# Mutations in a nanobody modelled against a colicin D immunity protein domain

The starting design is a 116-residue nanobody whose three binding loops, CDR1 to CDR3, sit across a helical face and an adjoining loop of the target, a colicin D immunity protein domain-containing protein. None of the binders described here has been made or assayed, and all structures and binding effects are predictions.

Target sequence, possibly one domain of the full protein: MSIDLINLAKSAAKKEITADDFETKFFEGWRLEGESGVLAKDSKNIADCLYVIFDLAERYTSHPDRESYELDERALRAELEKALKNHGFL

Starting nanobody: QLQLVESGGGLVQAGGSMRLSCAASGSIAHKKWGWHRQAPGKQRELVAAIFLDSTDYDDSVKGRFTISRDNTKNTVYLQMNSLKVEDTAVYYCARLFVLLPDIAYWGQGTQVTVSS

Numbering is sequential along each chain and follows no antibody scheme. In CDR1, H30 rests on target E23, T24 and F27, and K31 pairs with target E23. In CDR2, F51 and L52 cover target F27, while D53 pairs with target R31. CDR3 lies along the target surface from Y51 to R59 and reaches Y69 and E70. The nanobody's N-terminus meets the target loop at D65 and E67. Each candidate is made from and compared with the baseline, the best design so far.

Candidate 1. With L52S+R95Y in place, the target is predicted to be engaged far less well than by the baseline. Binder L52 originally leans on target F27, while R95 forms a salt bridge with target E70 and a hydrogen bond to the backbone of E58. The candidate cannot be placed reliably on the target. Losing either the hydrophobic contact or the positive charge could be responsible, and neither mutation is kept.

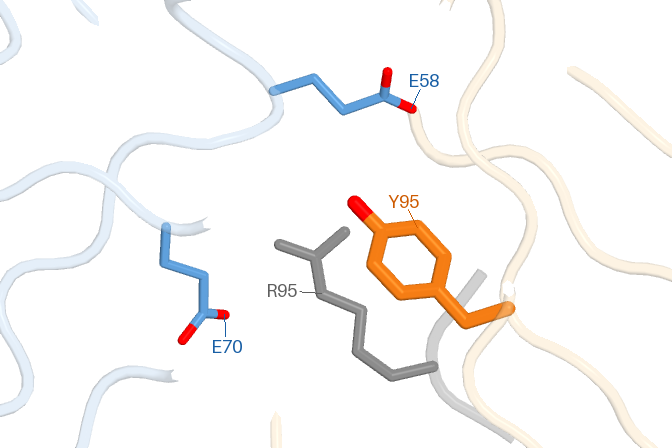
R95Y beside target E58 and E70, with the old side chain in gray, the new one in orange and target residues in blue. Here and below, any dashes link polar atoms that lie close in one sampled model; a bond that most other predictions lack is treated as absent in the text.

Candidate 2. If H30V+V98I is introduced, the baseline is expected to remain the better binder. V30 touches the same target residues as the histidine, and I98 keeps the contacts with target F54 and E58, including the backbone hydrogen bond. Binder L2 lets go of target D65 and E67, while L52, L99 and L100 gain contacts. Valine may suit the polar surroundings of position 30 poorly, or isoleucine may crowd position 98, but the contacts do not settle this. Both are dropped.

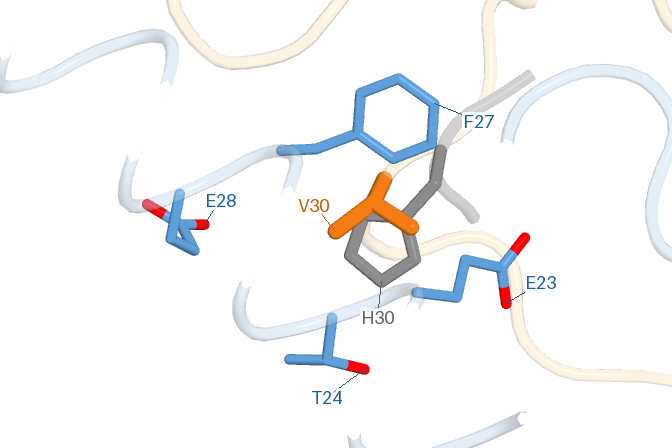
H30V with target E23, T24, F27 and E28.

Candidate 3. The F97Y variant is predicted to bind more strongly than the baseline. In CDR3, F97 lies against target E58, R59 and Y69. Tyrosine keeps the ring on E58 and Y69 and adds a hydrogen bond to target E70, a plausible benefit of placing a hydroxyl near a carboxylate. Binder L99 also gains a backbone hydrogen bond to target E58, although this and the other surrounding shifts occur in candidate 2 as well. F97Y is carried forward.

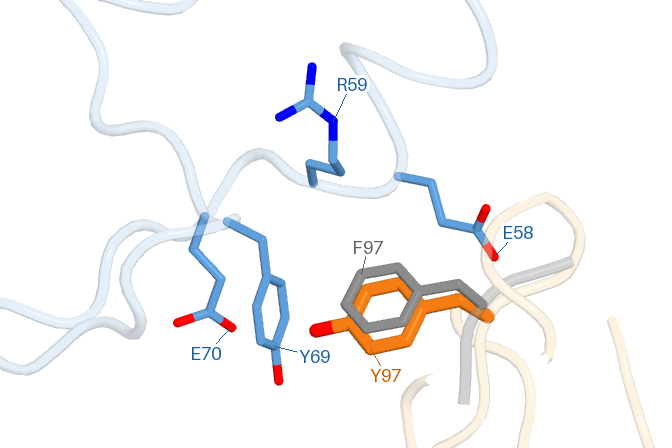
F97Y with target E58, R59, Y69 and E70.

Candidate 4. The prediction is that S54R+L100R strengthens binding. Binder position 54, in CDR2, makes no lasting contact as either serine or arginine. In CDR3, position 100 moves from target R59 to Y69, and binder L2 regains its hold on the target loop. Added positive charge may complement this acidic surface, although neither arginine forms a salt bridge here. Their contributions cannot be separated, and both enter the baseline.

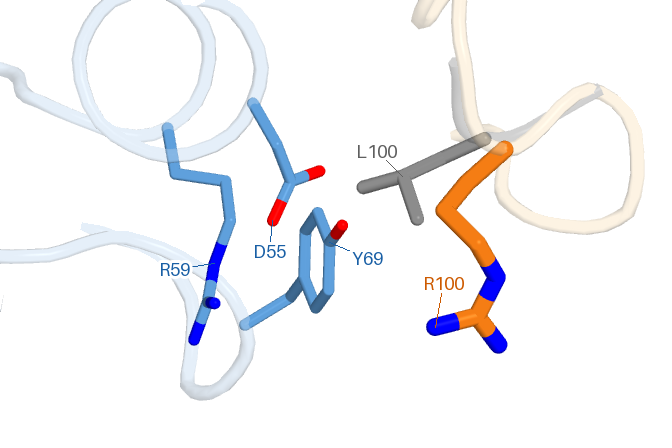
L100R with target D55, R59 and Y69.

Candidate 5. With K31W in place, modelled engagement of the target is far poorer than the baseline's. The CDR1 lysine forms a salt bridge with target E23, which the bulky, neutral tryptophan only grazes. Binder R100 gains a salt bridge with target D55 but also approaches the like-charged R59, and binder L2 loses its contacts. The missing charge pair at E23 is the likeliest cause, and K31 stays.

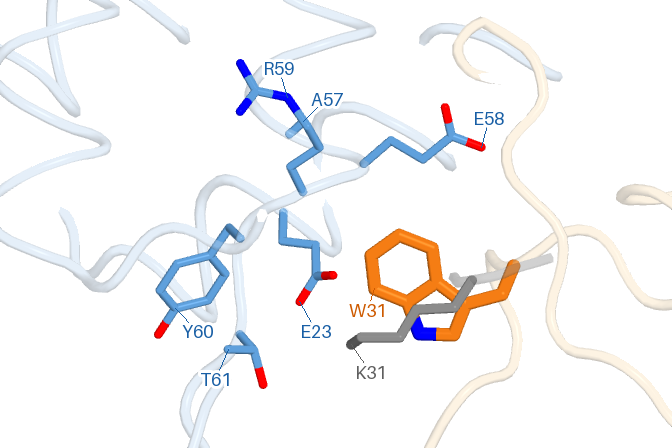
K31W with target E23 and the stretch from A57 to T61.

Candidate 6. If L99F is made, the baseline is predicted to bind better than the candidate. L99 in CDR3 fits against target Y51, F54 and D55 and hydrogen-bonds through its backbone to E58. Phenylalanine keeps the aromatic neighbours but loses D55 and the hydrogen bond, and binder L2 again comes away. The larger, flat ring probably displaces the CDR3 backbone, and leucine is retained.

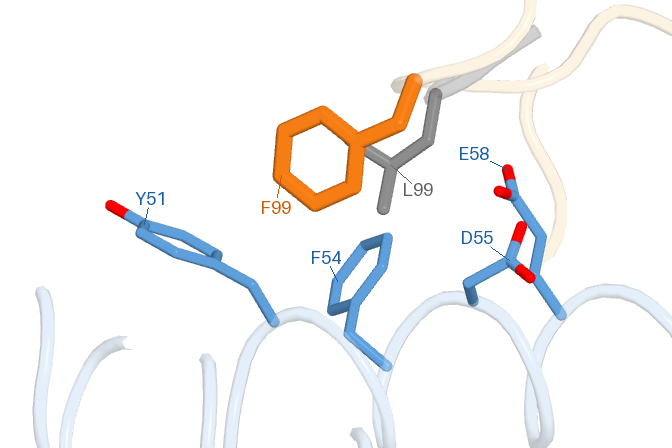
L99F with target Y51, F54, D55 and E58.

Candidate 7. The L96P+V98A variant is expected to bind far more weakly than the baseline. L96 only brushes target E58, whereas V98 sits against target F54 and E58 and makes a backbone hydrogen bond to the latter. No dependable bound arrangement emerges for the candidate. Proline may distort CDR3 and alanine may leave a gap against the target, but neither effect is isolated. The baseline stands.

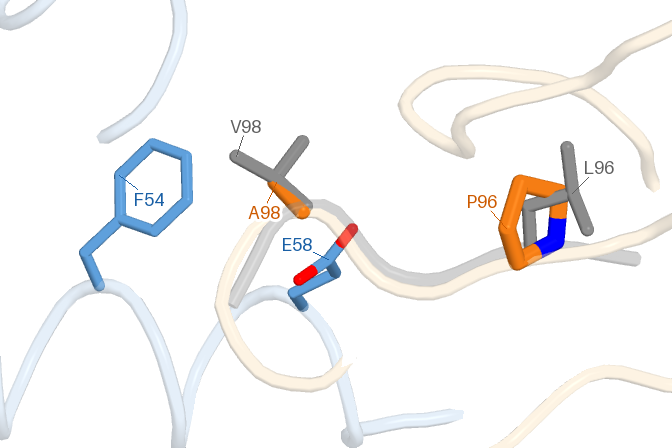
L96P+V98A with target F54 and E58.

Candidate 8. Modelling suggests that D53G+R100L weakens binding. Glycine removes the CDR2 salt bridge and packing with target R31, along with an unfavorable approach to target E35. Leucine at position 100 returns from target Y69 to R59, and the binder's L2 contacts disappear. Binder L52 now reaches target R31 but cannot supply a countercharge. Either lost charge could account for the result, and neither mutation is adopted.

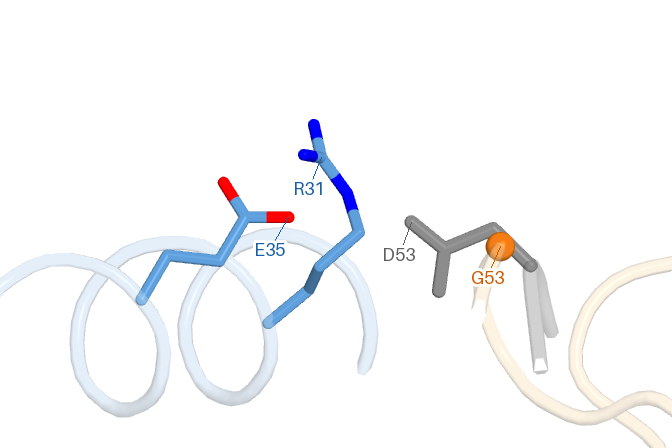
D53G with target R31 and E35.

Candidate 9. With Y97F in place, the target is predicted to be engaged about as well as by the baseline. This reversal gives up the hydrogen bond to target E70, keeps the ring on E58 and Y69, and restores contact with R59. The advantage of tyrosine in candidate 3 therefore seems to depend on the rest of the binder, which now includes R54 and R100. Y97 remains in the baseline.

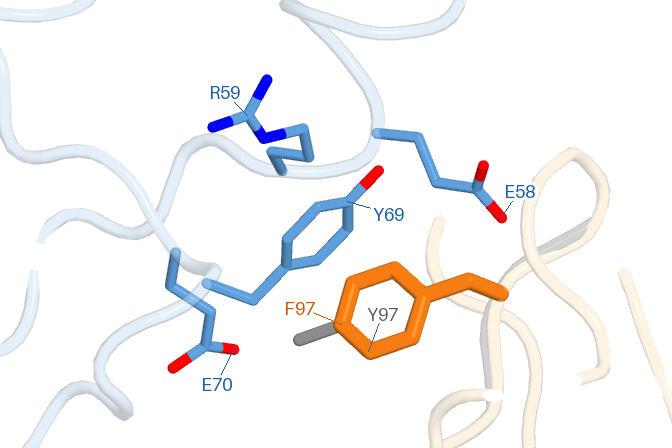
Y97F with target E58, R59, Y69 and E70.

Candidate 10. If R100K is introduced, the baseline is expected to be roughly matched as a binder. Lysine preserves the contact with target Y69 and adds a salt bridge with D55, while binder K31 picks up target T61. The extra contacts bring no evident gain, suggesting that either long, positively charged side chain serves at this CDR3 position. R100 is kept.

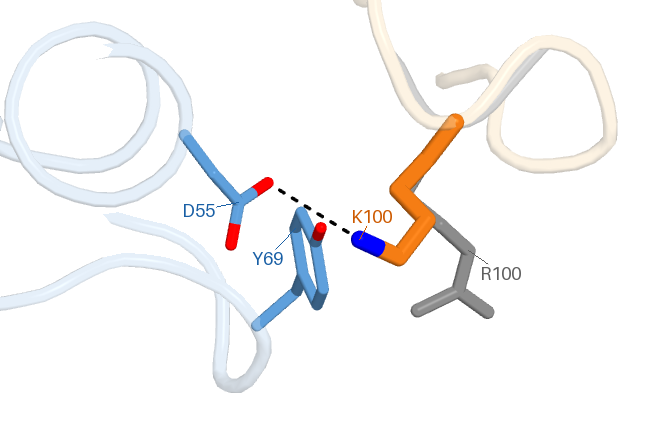
R100K with target D55 and Y69.

Candidate 11. The F51W+L96F variant is predicted to show weaker binding than the baseline. In CDR2, tryptophan meets target F27 and F54 just as phenylalanine does, and binder position 96 still scarcely reaches target E58. Binder D53 loses its packing against target R31, while binder K31 gains a hydrogen bond to the backbone of target Y60. Extra bulk at either site may nudge the neighbouring loops. Both mutations are set aside.

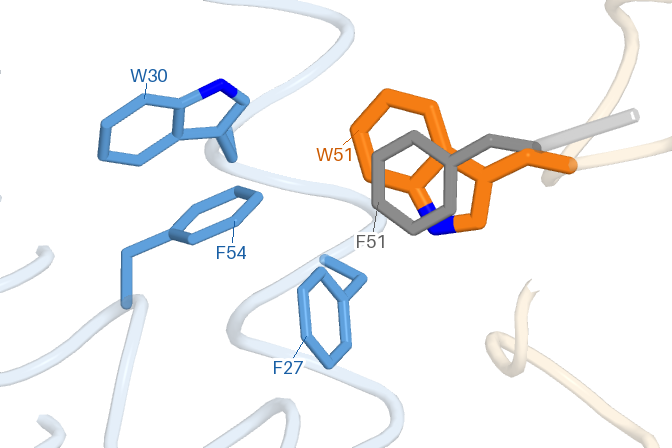
F51W with target F27, W30 and F54.

Candidate 12. The expectation is that D53Y+R100Y greatly weakens binding. Y53 still lies against target R31 but cannot form the aspartate's salt bridge. Y100 leaves target Y69 for D55 and R59, hydrogen-bonding to D55. As in candidate 8, both positions lose their charge together, so the cost cannot be assigned to one. Aromatic contact appears to be a poor replacement, and the baseline is unchanged.

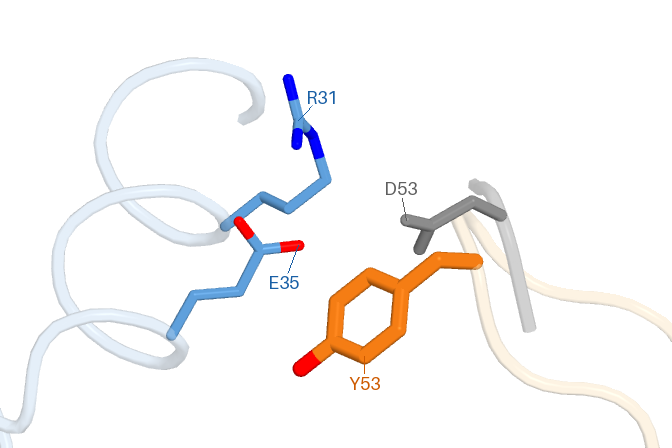
D53Y with target R31 and E35.

Candidate 13. With L96Y in place, computed binding falls far below that of the baseline. Neither side chain makes more than marginal contact with target E58, but the interface shifts around it. Binder K31 trades its salt bridge with target E23 for hydrogen bonds to the backbone of E58 and Y60. Binder R95 and L2 lose their bonds to the backbone of target E58 and D65, respectively. L96 may thus support the arrangement of the loops, and it is retained.

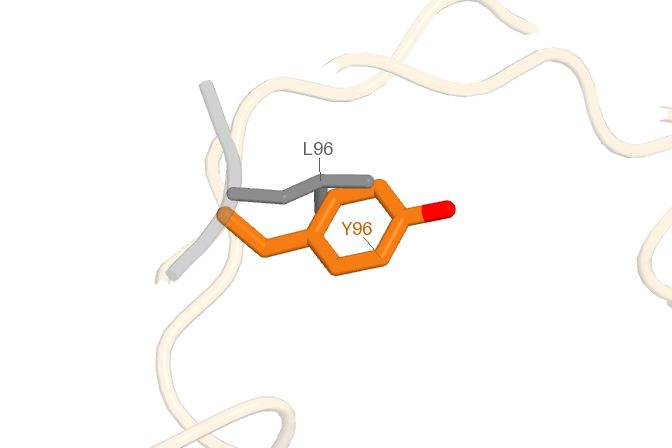
L96Y, with no target residue near enough to be drawn.

Candidate 14. If Y105N is made, the candidate is predicted to outperform the baseline as a binder. At the end of CDR3, tyrosine rests on target E67, whereas the smaller, polar asparagine hydrogen-bonds to target Y69. Binder R100 gains a salt bridge with target D55, binder L52 reaches target R31, and binder Q1 meets target E67 as L2 withdraws. The gain may come from the new hydrogen bond or from this wider resettling. Y105N joins the baseline.

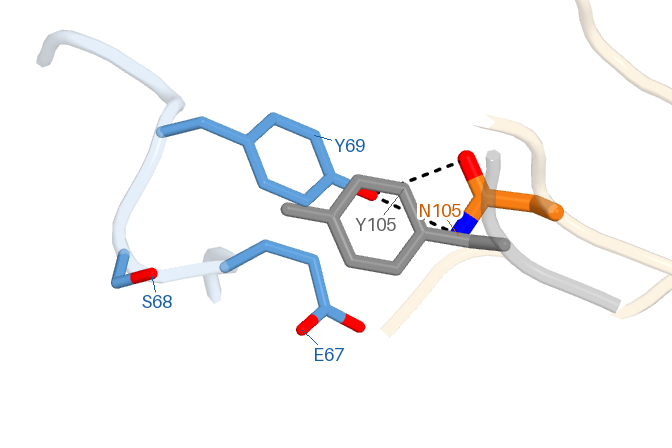
Y105N with target E67, S68 and Y69.

Candidate 15. The V98K variant is expected to bind much more weakly than the baseline. Lysine keeps the contact with target F54 and the backbone hydrogen bond to E58 but no longer packs against E58, and binder R100 loses contact with target R59. No salt bridge forms despite the nearby glutamate. The site probably suits a compact hydrophobic group better than a long, charged one, and V98 stays.

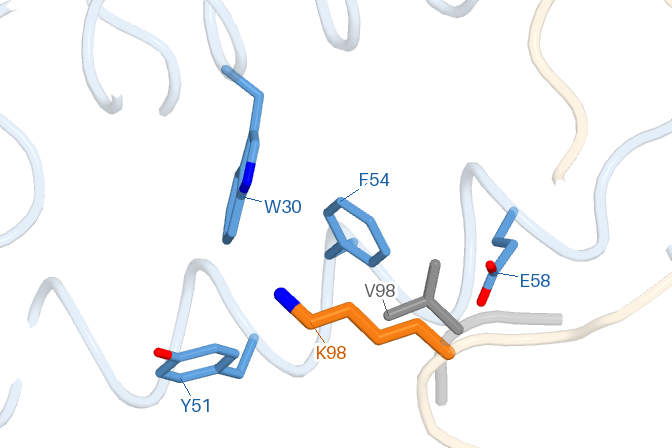
V98K with target W30, Y51, F54 and E58.

Candidate 16. The prediction is that F51W, now made alone, weakens binding. Phenylalanine spans target F27 and F54, whereas tryptophan here keeps only F54. Binder Q1 leaves target E67, and binder D53 loses its packing on target R31, as it does in candidate 11. That recurrence suggests that the larger ring disturbs the seating of CDR2, whether or not it reaches F27. The mutation is not kept.

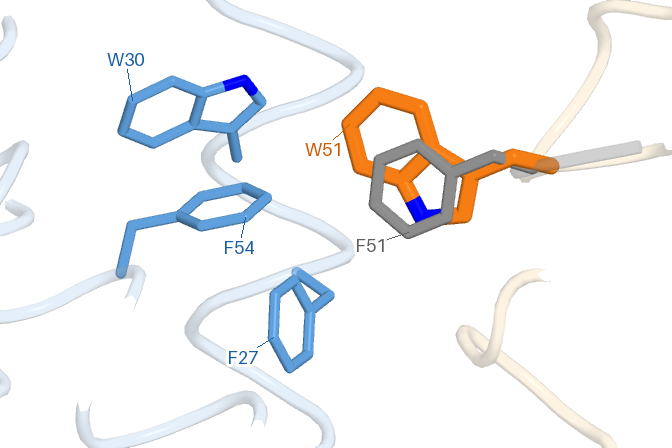
F51W beside target F27, W30 and F54.

Candidate 17. With K31Y in place, the target is predicted to be held far less well than by the baseline. Tyrosine lacks the charge that pairs lysine with target E23, and the candidate's position is too uncertain for new contacts to be described. Together with K31W, this suggests that an aromatic ring cannot stand in for the flexible, cationic side chain. Lysine is retained.

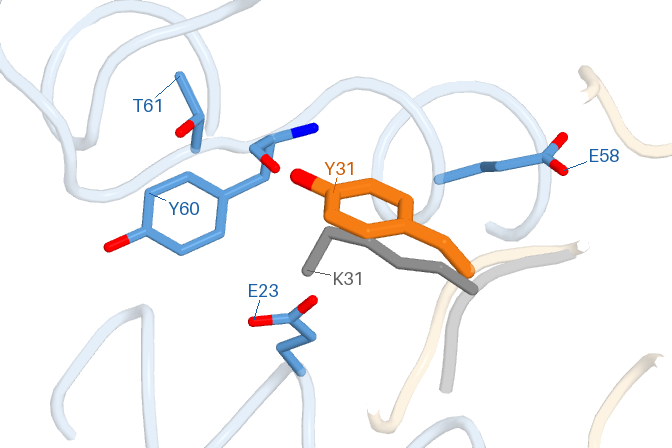
K31Y laid onto the baseline's pose, with target E23, E58, Y60 and T61.

Candidate 18. If Y97N is introduced, the baseline is expected to be the better binder by a wide margin. In the current baseline, Y97 lies across target E58, R59 and Y69. Asparagine touches only Y69, to which it hydrogen-bonds. Binder R95 also loses its bond to the backbone of target E58, while binder K31 gains bonds to the target backbone. Since phenylalanine is tolerated in candidate 9, the broad ring is probably what matters. Y97 stays.

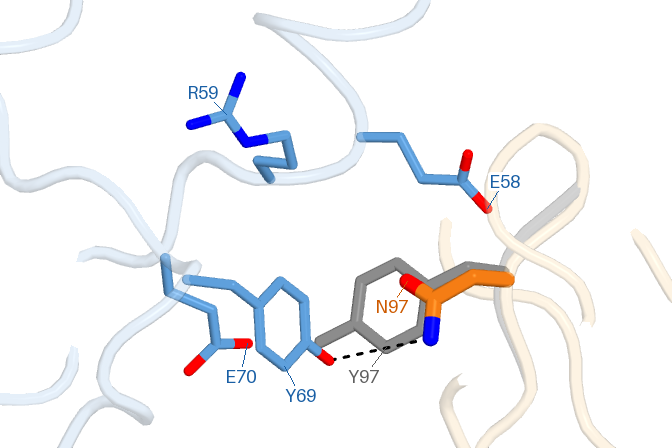
Y97N with target E58, R59, Y69 and E70.

Candidate 19. The K31H+D53Q variant is predicted to bind far more weakly than the baseline. The original residues form salt bridges with target E23 and R31, respectively. Histidine is mostly uncharged at neutral pH and glutamine is neutral, so both charge pairs are presumably lost, although the model offers no trustworthy placement to confirm it. The share of each mutation is unknown, and neither is adopted.

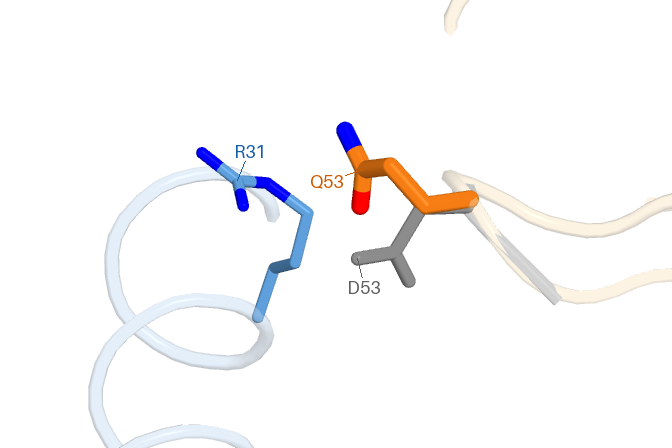
D53Q laid onto the baseline's pose, with target R31.

The best design overall is candidate 14, which carries S54R+F97Y+L100R+Y105N. It is predicted to bind far better than the starting nanobody, and its interface is modelled with confidence.

Final nanobody: QLQLVESGGGLVQAGGSMRLSCAASGSIAHKKWGWHRQAPGKQRELVAAIFLDRTDYDDSVKGRFTISRDNTKNTVYLQMNSLKVEDTAVYYCARLYVLRPDIANWGQGTQVTVSS

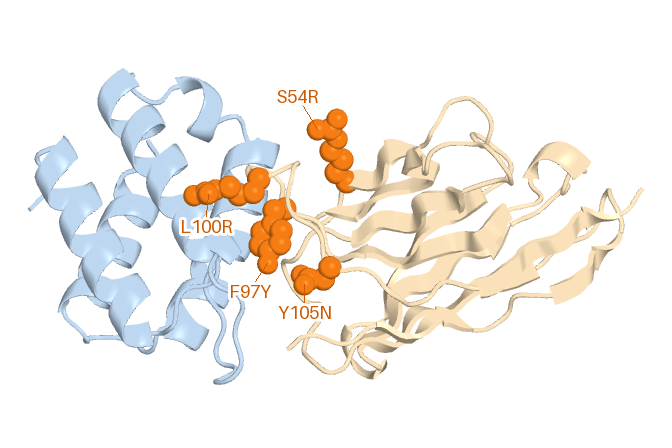
The whole final complex, with the target in pale blue, the binder in pale orange and side chains that differ from the start as orange spheres.

Against this target, the predictions favor a closely fitted hydrophobic centre flanked by complementary charges. At the centre, binder F51 spans target F27 and F54. The aliphatic V98 and L99 cover the patch around target Y51 and F54 while their backbones bond to E58. Binder position 97 does best with an aromatic ring, tyrosine or phenylalanine, over target E58, R59 and Y69.

Around that centre, the predictions favor lysine at binder position 31 opposite target E23 and asparagine at 105 beside target Y69. They also favor aspartate at 53 opposite target R31, arginine at 95 by the backbone of target E58, and arginine or lysine at 100 near target D55, although the need for these three charges is inferred only from combined mutations. Binder R54 has no demonstrated role of its own, and the L2 contacts come and go without tracking the outcome.

The changes to avoid, on these predictions, are aromatic replacements for binder K31, larger side chains at 51, 98 or 99, a charge at 98 and loss of the ring at 97. Leucine is also best left at 96, where a residue that hardly meets the target still appears to position those that do.